Researcher: The target is a YchJ-like middle NTF2-like domain-containing protein from Corynebacterium, possibly a single domain of it: MMCPCGSGTPYEQCCGVYHRGAPAPTPEALMRSRYTAFVRGDAAYLHRTHAPETRPARYELDPNIQYFALKVHSAVGNTVEFSAHYLVKNQPTAAIPGGILAGLGEGIPGVQRELSRFRKEGNQWLYVAGTMKADAKTGGSP

The starting binder is a nanobody: QVQLQESGGGLVQAGGSLRLSCAASGNSNAINNMGWYRQAPGKEREFVAAIRGPAILDYADSVKGRFTISRDNAKNTVYLQMNSLKPEDTAVYYCASLDGRYWGQGTQVTVSS

Backbone model:
């Protein structure tokens, strides 16, 4: 029931408002609603909120990608920087040790850190494009 | 700087299957924005399939339903599973970064009728 975007608000009062048709009021709100659409598999929402000049002809979502956490680092002007954490399931060459409990939280973790740009068209924000960022390393790495 | 190495090409009869691999080195995020392209003799290079960020899969109409792009993040490798192959699929297949900066050497796929 809590919104997947991590706002601390139930889905129906958070990203669900935008999925049902209300325009997102800010680039951050749009970005959170698009993240939640990825979690929910809502390709139609992703397509209609992606600027036509940069979007793929259709949104086909990889069912082996499972997003599980979102961290927004900044939202300034027409940009949002975030990290989206995901699992890659069903590896083509991976052996399943012992053959037990396949699919229960298994997967290779990854992080999509992106600086996304947005533009407003009429009363609606649209995702334009993003630049991928390297993840911050923890500990003593330079 | 990213280096890309394709493998898995070969000769196969129509209706058959092949799996191509593209091993990337130098950048663990490279495989999240990678594509497959192909070029038949005397023709321009054409788009086949891509991963656009981790979650979006994109296919040319001519291969949709027959080809599947996938990845193994642990091996930093992108795959192209090609099923129901046709003579028209005969080409050199290249993997490349979507920004066009890095290209593999290519692997030959020949489909006999």
């Amino acid at each position: 029931m809590m919104c997947p975007c991590g706002s601390g608000t139930p889905y129906e009062q958070c990203c669900g408002v935008y999925h049902r048709g209300a325009p997102a009021p800010t680039p951050e709100a749009l970005m959170r609603s698009r993240y939640t659409a990825f979690v929910r598999g809502d390709a139609a929402y992703l397509h209609r909120t992606h600027a036509p000049e940069t979007r793929p002809a259709r949104y086909e979502l990889d069912p082996n990608i499972q997003y599980f956490a979102l961290k927004v680092h900044s939202a300034v002007g027409n940009t949002v920087e975030f990290s989206a954490h995901y699992l890659v399931k069903n590896q083509p060459t991976a052996a399943i040790p012992g053959g037990i409990l396949a699919g229960l939280g298994e997967g290779i973790p990854g992080v999509q850190r992106e600086l996304s740009r947005f533009r407003k068209e009429g009363n609606q924000w649209l995702y334009v494009a993003g630049t991928m960022k390297a993840d911050a390393k923890t500990g003593g790495s330079p | 700087q990213v280096q890309l190495q394709e493998s898995g090409g070969g000769l196969v009869q129509a209706g058959g299957s092949l799996r191509l691999s593209c091993a990337a080195s130098g950048n663990s995020n490279a495989i999240n924005n990678m594509g497959w392209y192909r070029q038949a003799p005397g023709k321009e290079r054409e788009f086949v399939a891509a991963i656009r960020g981790p979650a979006i899969l994109d296919y040319a109409d001519s291969v949709k339903g027959r080809f599947t792009i996938s990845r193994d993040n642990a091996k930093n490798t992108v795959y192209l599973q090609m099923n129901s192959l046709k003579p028209e699929d005969t080409a050199v297949y290249y993997c490349a970064s979507l920004d066009g900066r890095y290209w593999g050497q290519g692997t030959q796929v020949t489909v006999s009728s």

Where do they meet?

Modeller: All structures and effects here come from computation and interface scoring, with no experimental measurement. Numbering is sequential along each chain.

The binder's CDR2 loop lies along target residues Tyr59 to Asp62, with backbone hydrogen bonds between the chains, and reaches a hydrophobic patch of target Phe38, Ile65, Tyr67 and Tyr86. In CDR1, Asn32 hydrogen-bonds to that Tyr86. Framework residues Asp61, Lys64 and Arg71 form salt bridges with target Arg58, Glu60 and Asp62, respectively.

Researcher: Each step starts from the parent, the best design so far. What happens with tyrosine in place of the binder's Asn29 and arginine in place of its Pro54?

Modeller: The pair is far inferior by the score. In the parent, Asn29 in CDR1 only grazes target Val111, Lys133 and Ala134, while Pro54 in CDR2 nestles against target Ile65, Tyr86 and Gln112. The variant cannot be placed reliably. A long, charged arginine may suit that largely hydrophobic spot poorly, but either substitution could be responsible.

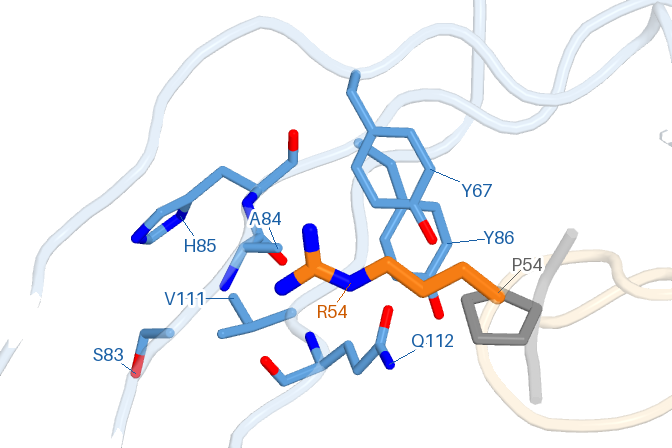
Arginine in place of Pro54, overlaid on the parent's pose near target Tyr67, Tyr86 and Gln112, with the old side chain gray, the new one orange and target residues blue. Only one of the repeated predictions is pictured each time, with dashes for its possible hydrogen bonds; a bond that most other predictions lack is treated as absent in the text.

Researcher: And proline in place of Leu57, in CDR2?

Modeller: That design is much less likely to bind, by the model. Leu57 rests against target Asp62 and shares a backbone hydrogen bond with target Glu60. Proline lacks an amide hydrogen and constrains the backbone, so it could disrupt this pairing, though no dependable structure emerges to show it.

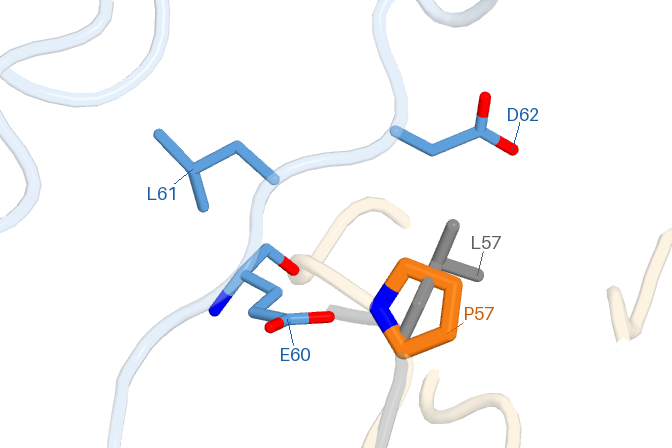
Proline in place of Leu57, overlaid on the parent's pose beside target Glu60, Leu61 and Asp62.

Researcher: What about glycine in place of the neighbouring Asp58?

Modeller: It is expected to hurt badly. Asp58 only brushes target Pro56, yet the variant has no clear position on the target. So slight a contact doesn't explain the loss; glycine may make CDR2 too flexible.

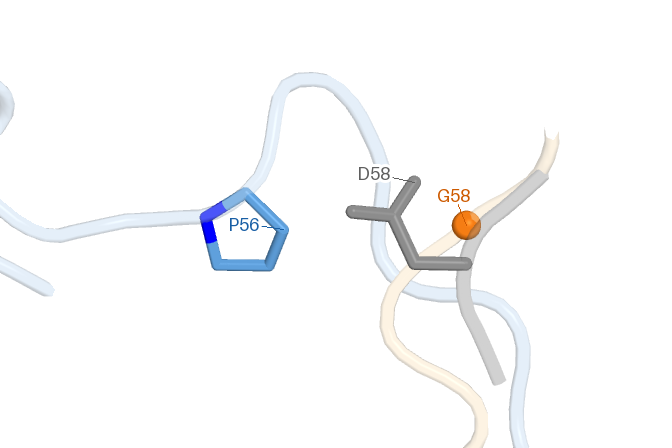
Glycine in place of Asp58, overlaid on the parent's pose near target Pro56.

Researcher: How does phenylalanine in place of Leu57 fare?

Modeller: By the score, it is far inferior. Phenylalanine could in principle keep leucine's backbone bond to target Glu60, but the predicted complex becomes uncertain. Side-chain shape beside target Asp62 may therefore matter too.

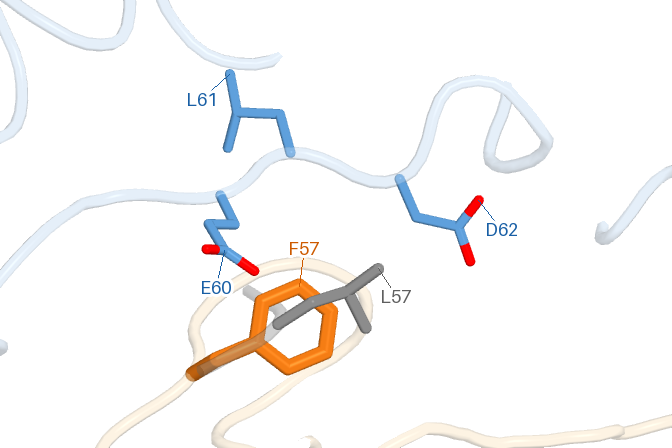
Phenylalanine in place of Leu57, with target Glu60, Leu61 and Asp62.

Researcher: And glycine in place of Leu98, in CDR3?

Modeller: This design is more likely to bind, by the model, and becomes the parent. Neither residue keeps a steady contact with the target. The gains appear in CDR1: Asn29 hydrogen-bonds to the backbone of target Lys133, while Asn32 bonds to the backbone of target Val111 and settles against target Tyr86. The effect seems indirect, perhaps through letting CDR1 sit differently.

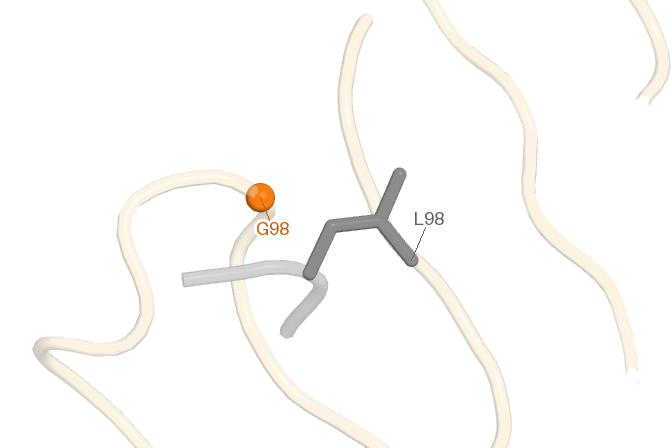
Glycine in place of Leu98, with no target residue near enough to draw.

Researcher: With Gly98 carried forward, what does methionine in place of Pro54 do?

Modeller: It is expected to hurt greatly. Pro54 now fits against target Ile65, Tyr67, Tyr86 and Gln112, whereas methionine yields no trustworthy arrangement. Being hydrophobic is evidently not enough. Together with the arginine variant, this suggests little room for a long side chain.

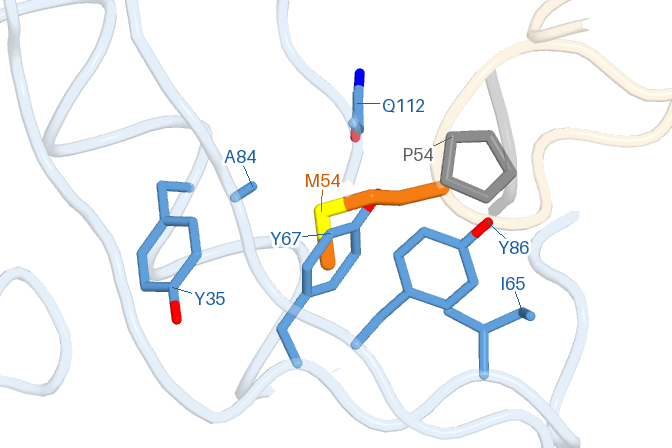
Methionine in place of Pro54, overlaid on the parent's pose among target Ile65, Tyr67, Tyr86 and Gln112.

Researcher: What about phenylalanine in place of Leu57 together with glutamine in place of Asp58?

Modeller: Binding is much less likely, by the model. The parent's Leu57 meets target Glu60 and Asp62, and its Asp58 leans on target Pro56; the new contacts cannot be assigned. Phenylalanine alone is already damaging in the starting design, so glutamine's share is unknown.

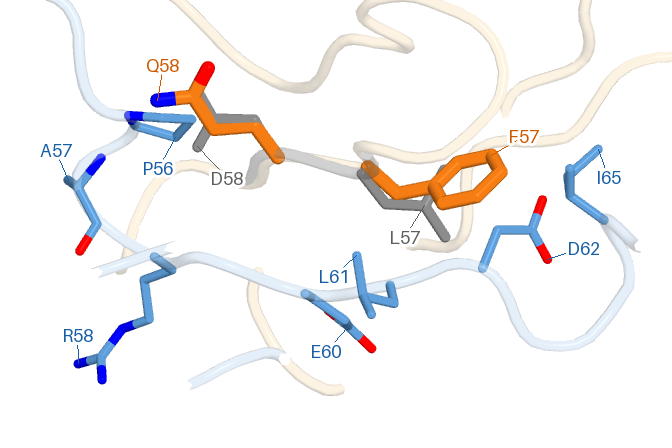
Phenylalanine in place of Leu57 and glutamine in place of Asp58, overlaid on the parent's pose near target Pro56, Arg58, Glu60 and Asp62.

Researcher: And serine in place of Asn29?

Modeller: That is inferior by the score. Asparagine's hydrogen bond to the backbone of target Lys133 disappears, and serine, probably too short, finds no lasting partner. Binder Asn32 also loses its bond to target Val111 and its packing with Tyr86, and binder Pro54 leaves target Tyr67. A new contact between framework Asn73 and target Val88 does not compensate.

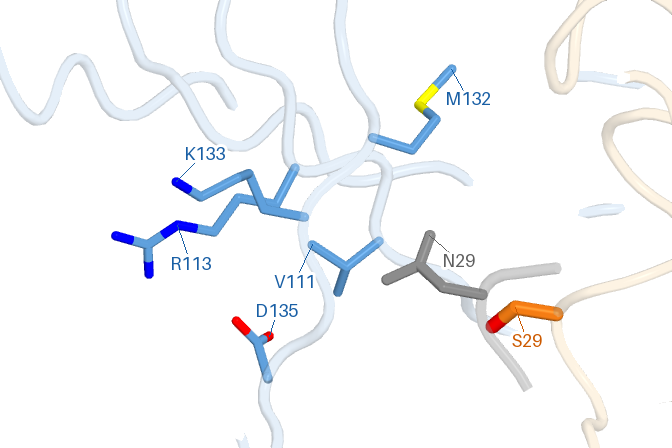
Serine in place of Asn29, with target Val111, Arg113, Met132 and Lys133.

Researcher: How about glutamate in place of Leu57?

Modeller: It is expected to hurt severely. Leucine's contacts with target Glu60 and Asp62 give way to an unresolved interface. Repulsion from those acidic residues is plausible, although uncharged replacements also fare poorly.

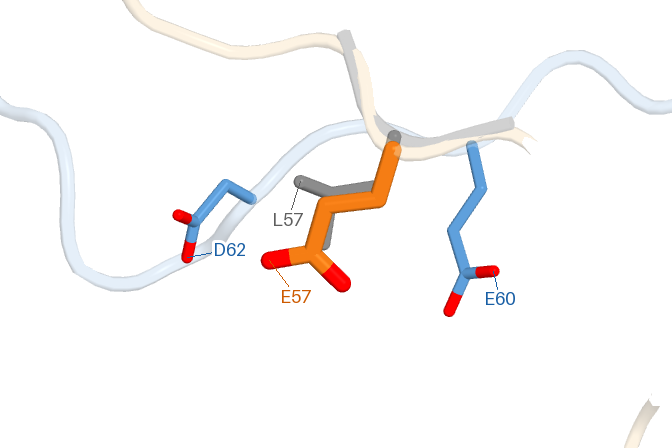
Glutamate in place of Leu57, overlaid on the parent's pose beside target Glu60 and Asp62.

Researcher: And glycine in place of Leu57?

Modeller: The result is far inferior by the score. Glycine removes the side chain that meets target Asp62, and the binder's placement becomes unreliable. Across all the replacements here, the simplest inference is that leucine's particular size and shape support the backbone pairing with target Glu60.

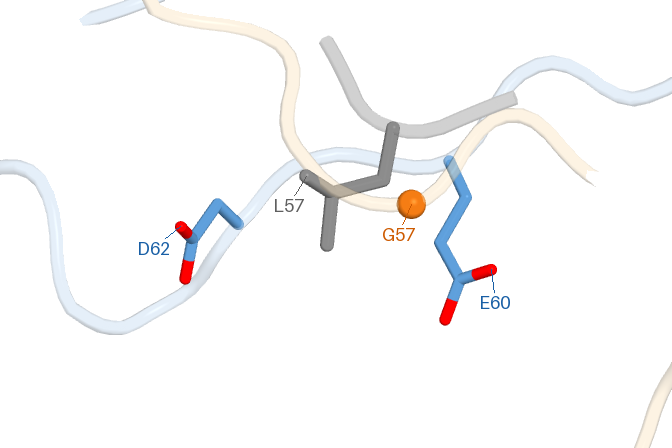
Glycine in place of Leu57, overlaid on the parent's pose beside target Glu60 and Asp62.

Researcher: What does leucine in place of Ala55 do in CDR2?

Modeller: It makes binding much less likely, by the model. Ala55 tucks against target Phe38, Ile65 and Tyr67 while its backbone bonds to that of target Asp62. No convincing complex is predicted with leucine, which probably overfills a space suited to a methyl group.

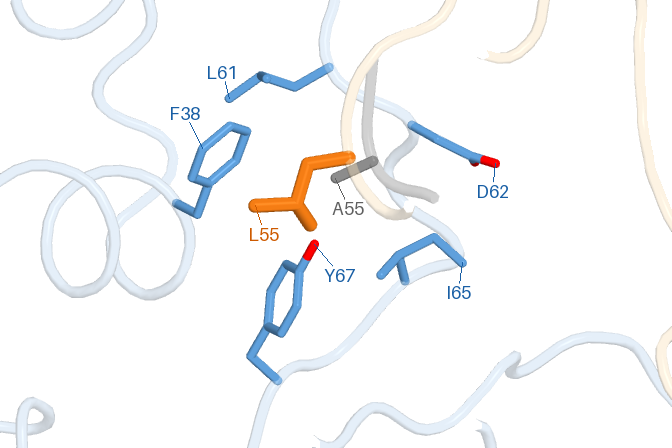
Leucine in place of Ala55, overlaid on the parent's pose among target Phe38, Asp62, Ile65 and Tyr67.

Researcher: And valine in place of Arg52, in the same loop?

Modeller: That is expected to hurt. Arg52 lies against target Pro56, and a short, branched valine may not reach as far. The variant's geometry is too uncertain to confirm this.

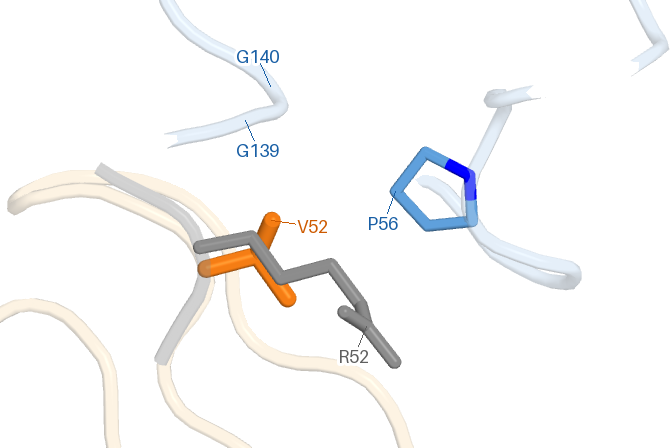
Valine in place of Arg52, with target Pro56, Gly139 and Gly140.

Researcher: What about leucine in place of Met34, in CDR1?

Modeller: It is superior by the score, so Leu34 joins Gly98 in the parent. Neither side chain engages the target steadily, so contacts don't explain the gain. This position usually points into a nanobody's core, where leucine might support the loop better.

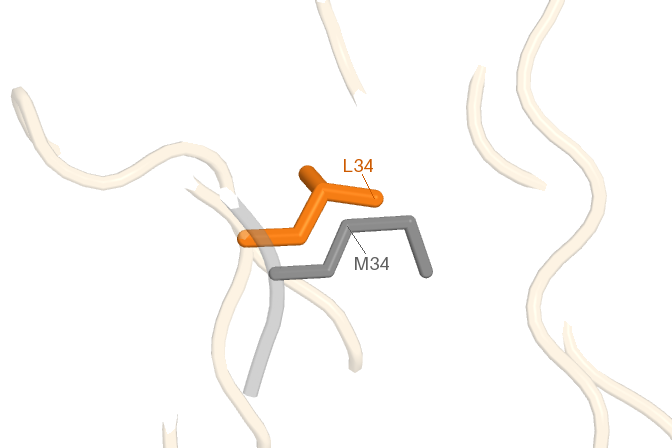
Leucine in place of Met34, with no target residue near enough to draw.

Researcher: And alanine in place of Pro54, along with leucine in place of Ile56?

Modeller: By the model, this design is much more likely to bind, and both substitutions pass into the parent. Ala54 keeps proline's contacts with target Tyr67 and Tyr86, gives up Ile65, and makes a hydrogen bond from its backbone to target Gln112. Leu56 stays against target Tyr59 and trades target Phe38 for Pro56. Elsewhere, binder Asn29 gains contact with target Met132, and binder Asp58 with target Pro56.

Alanine stays small while freeing the backbone, and leucine branches farther out than isoleucine. Either could help CDR2 settle, and this step cannot separate them.

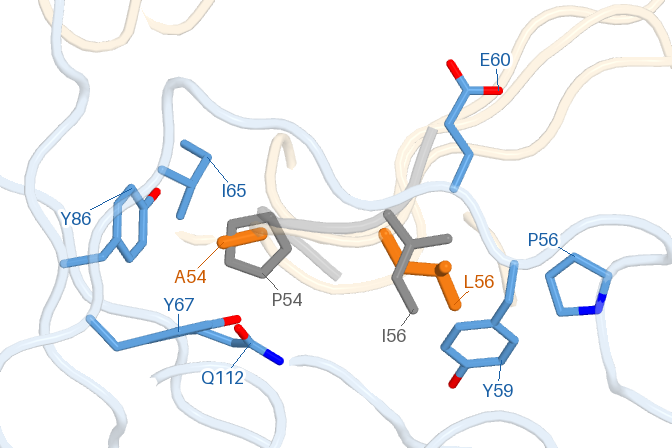
Alanine in place of Pro54 and leucine in place of Ile56, with target Pro56, Tyr59, Tyr67, Tyr86 and Gln112.

Researcher: What happens with valine in place of Asn29 and isoleucine in place of Leu56?

Modeller: Together they are expected to hurt a great deal. The parent's Asn29 hydrogen-bonds to the backbones of target Arg113 and Lys133 and lies against Arg113 and Met132. Valine's side chain cannot make those bonds and touches only target Ala134. Ile56 swaps target Pro56 for Phe38 again, and binder Asn32 loses contact with target Gln112 and Met132. The lost bonds are a plausible cause, but neither substitution is isolated.

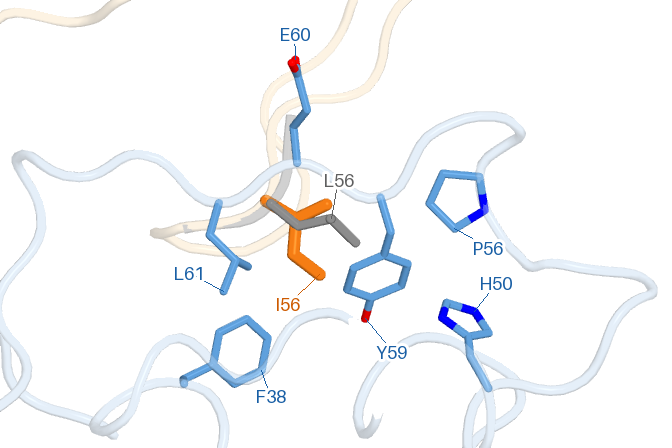
Isoleucine in place of Leu56, with target Phe38, Pro56 and Tyr59.

Researcher: And tyrosine in place of Asn29, again with isoleucine in place of Leu56?

Modeller: This pair is far inferior by the score. Tyrosine lies across target Met132, Lys133 and Ala134 without asparagine's hydrogen bonds, and binder Asn27 loses touch with Ala134. Ile56 again contacts target Phe38 and Tyr59. Packing may be a poor substitute for those bonds, although isoleucine could contribute to the loss in both pairs.

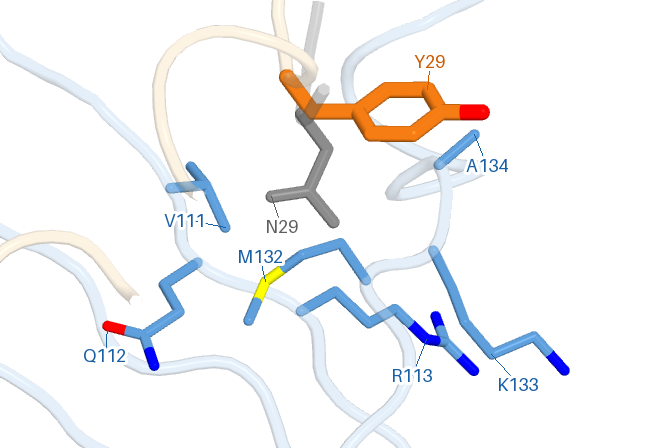
Tyrosine in place of Asn29, with target Arg113, Met132, Lys133 and Ala134.

Researcher: Which design is best overall?

Modeller: The one with leucine in place of Met34, alanine in place of Pro54, leucine in place of Ile56 and glycine in place of Leu98. It is far superior to the start by the score, and its interface is predicted with confidence: QVQLQESGGGLVQAGGSLRLSCAASGNSNAINNLGWYRQAPGKEREFVAAIRGAALLDYADSVKGRFTISRDNAKNTVYLQMNSLKPEDTAVYYCASGDGRYWGQGTQVTVSS

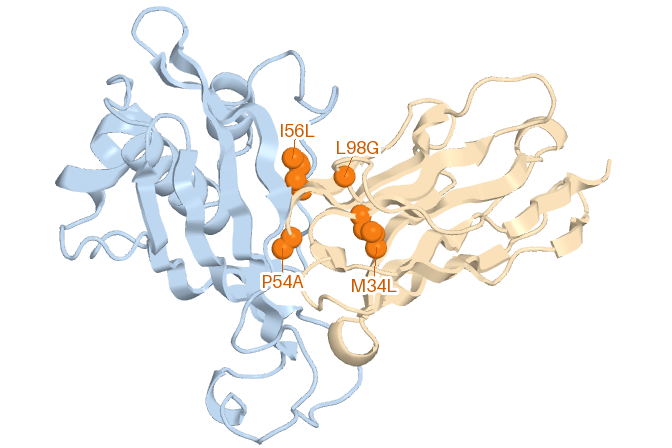
The final complex, with the target pale blue, the binder pale orange and side chains that differ from the start as orange spheres.

Researcher: So what does this target want from a binder?

Modeller: The predictions favor a CDR2 whose Ala55 and Leu57 pair with the backbone of target Asp62 and Glu60. Binder positions 54 and 55 do best with small side chains against the target's aromatic patch, and Ala54 with Leu56 is favored as a pair. In CDR1, Asn29 and Asn32 supply amides that hydrogen-bond to the target's backbone. Leu34 and Gly98 appear to help indirectly. The framework salt bridges to target Arg58 and Glu60 persist, though no step tests them.

On the binder, the predictions argue against long side chains at 54 or 55, and against replacing Leu57 or Asn29. They also disfavor shortening Arg52 to valine or Asp58 to glycine, even though those residues make only modest contact with the target.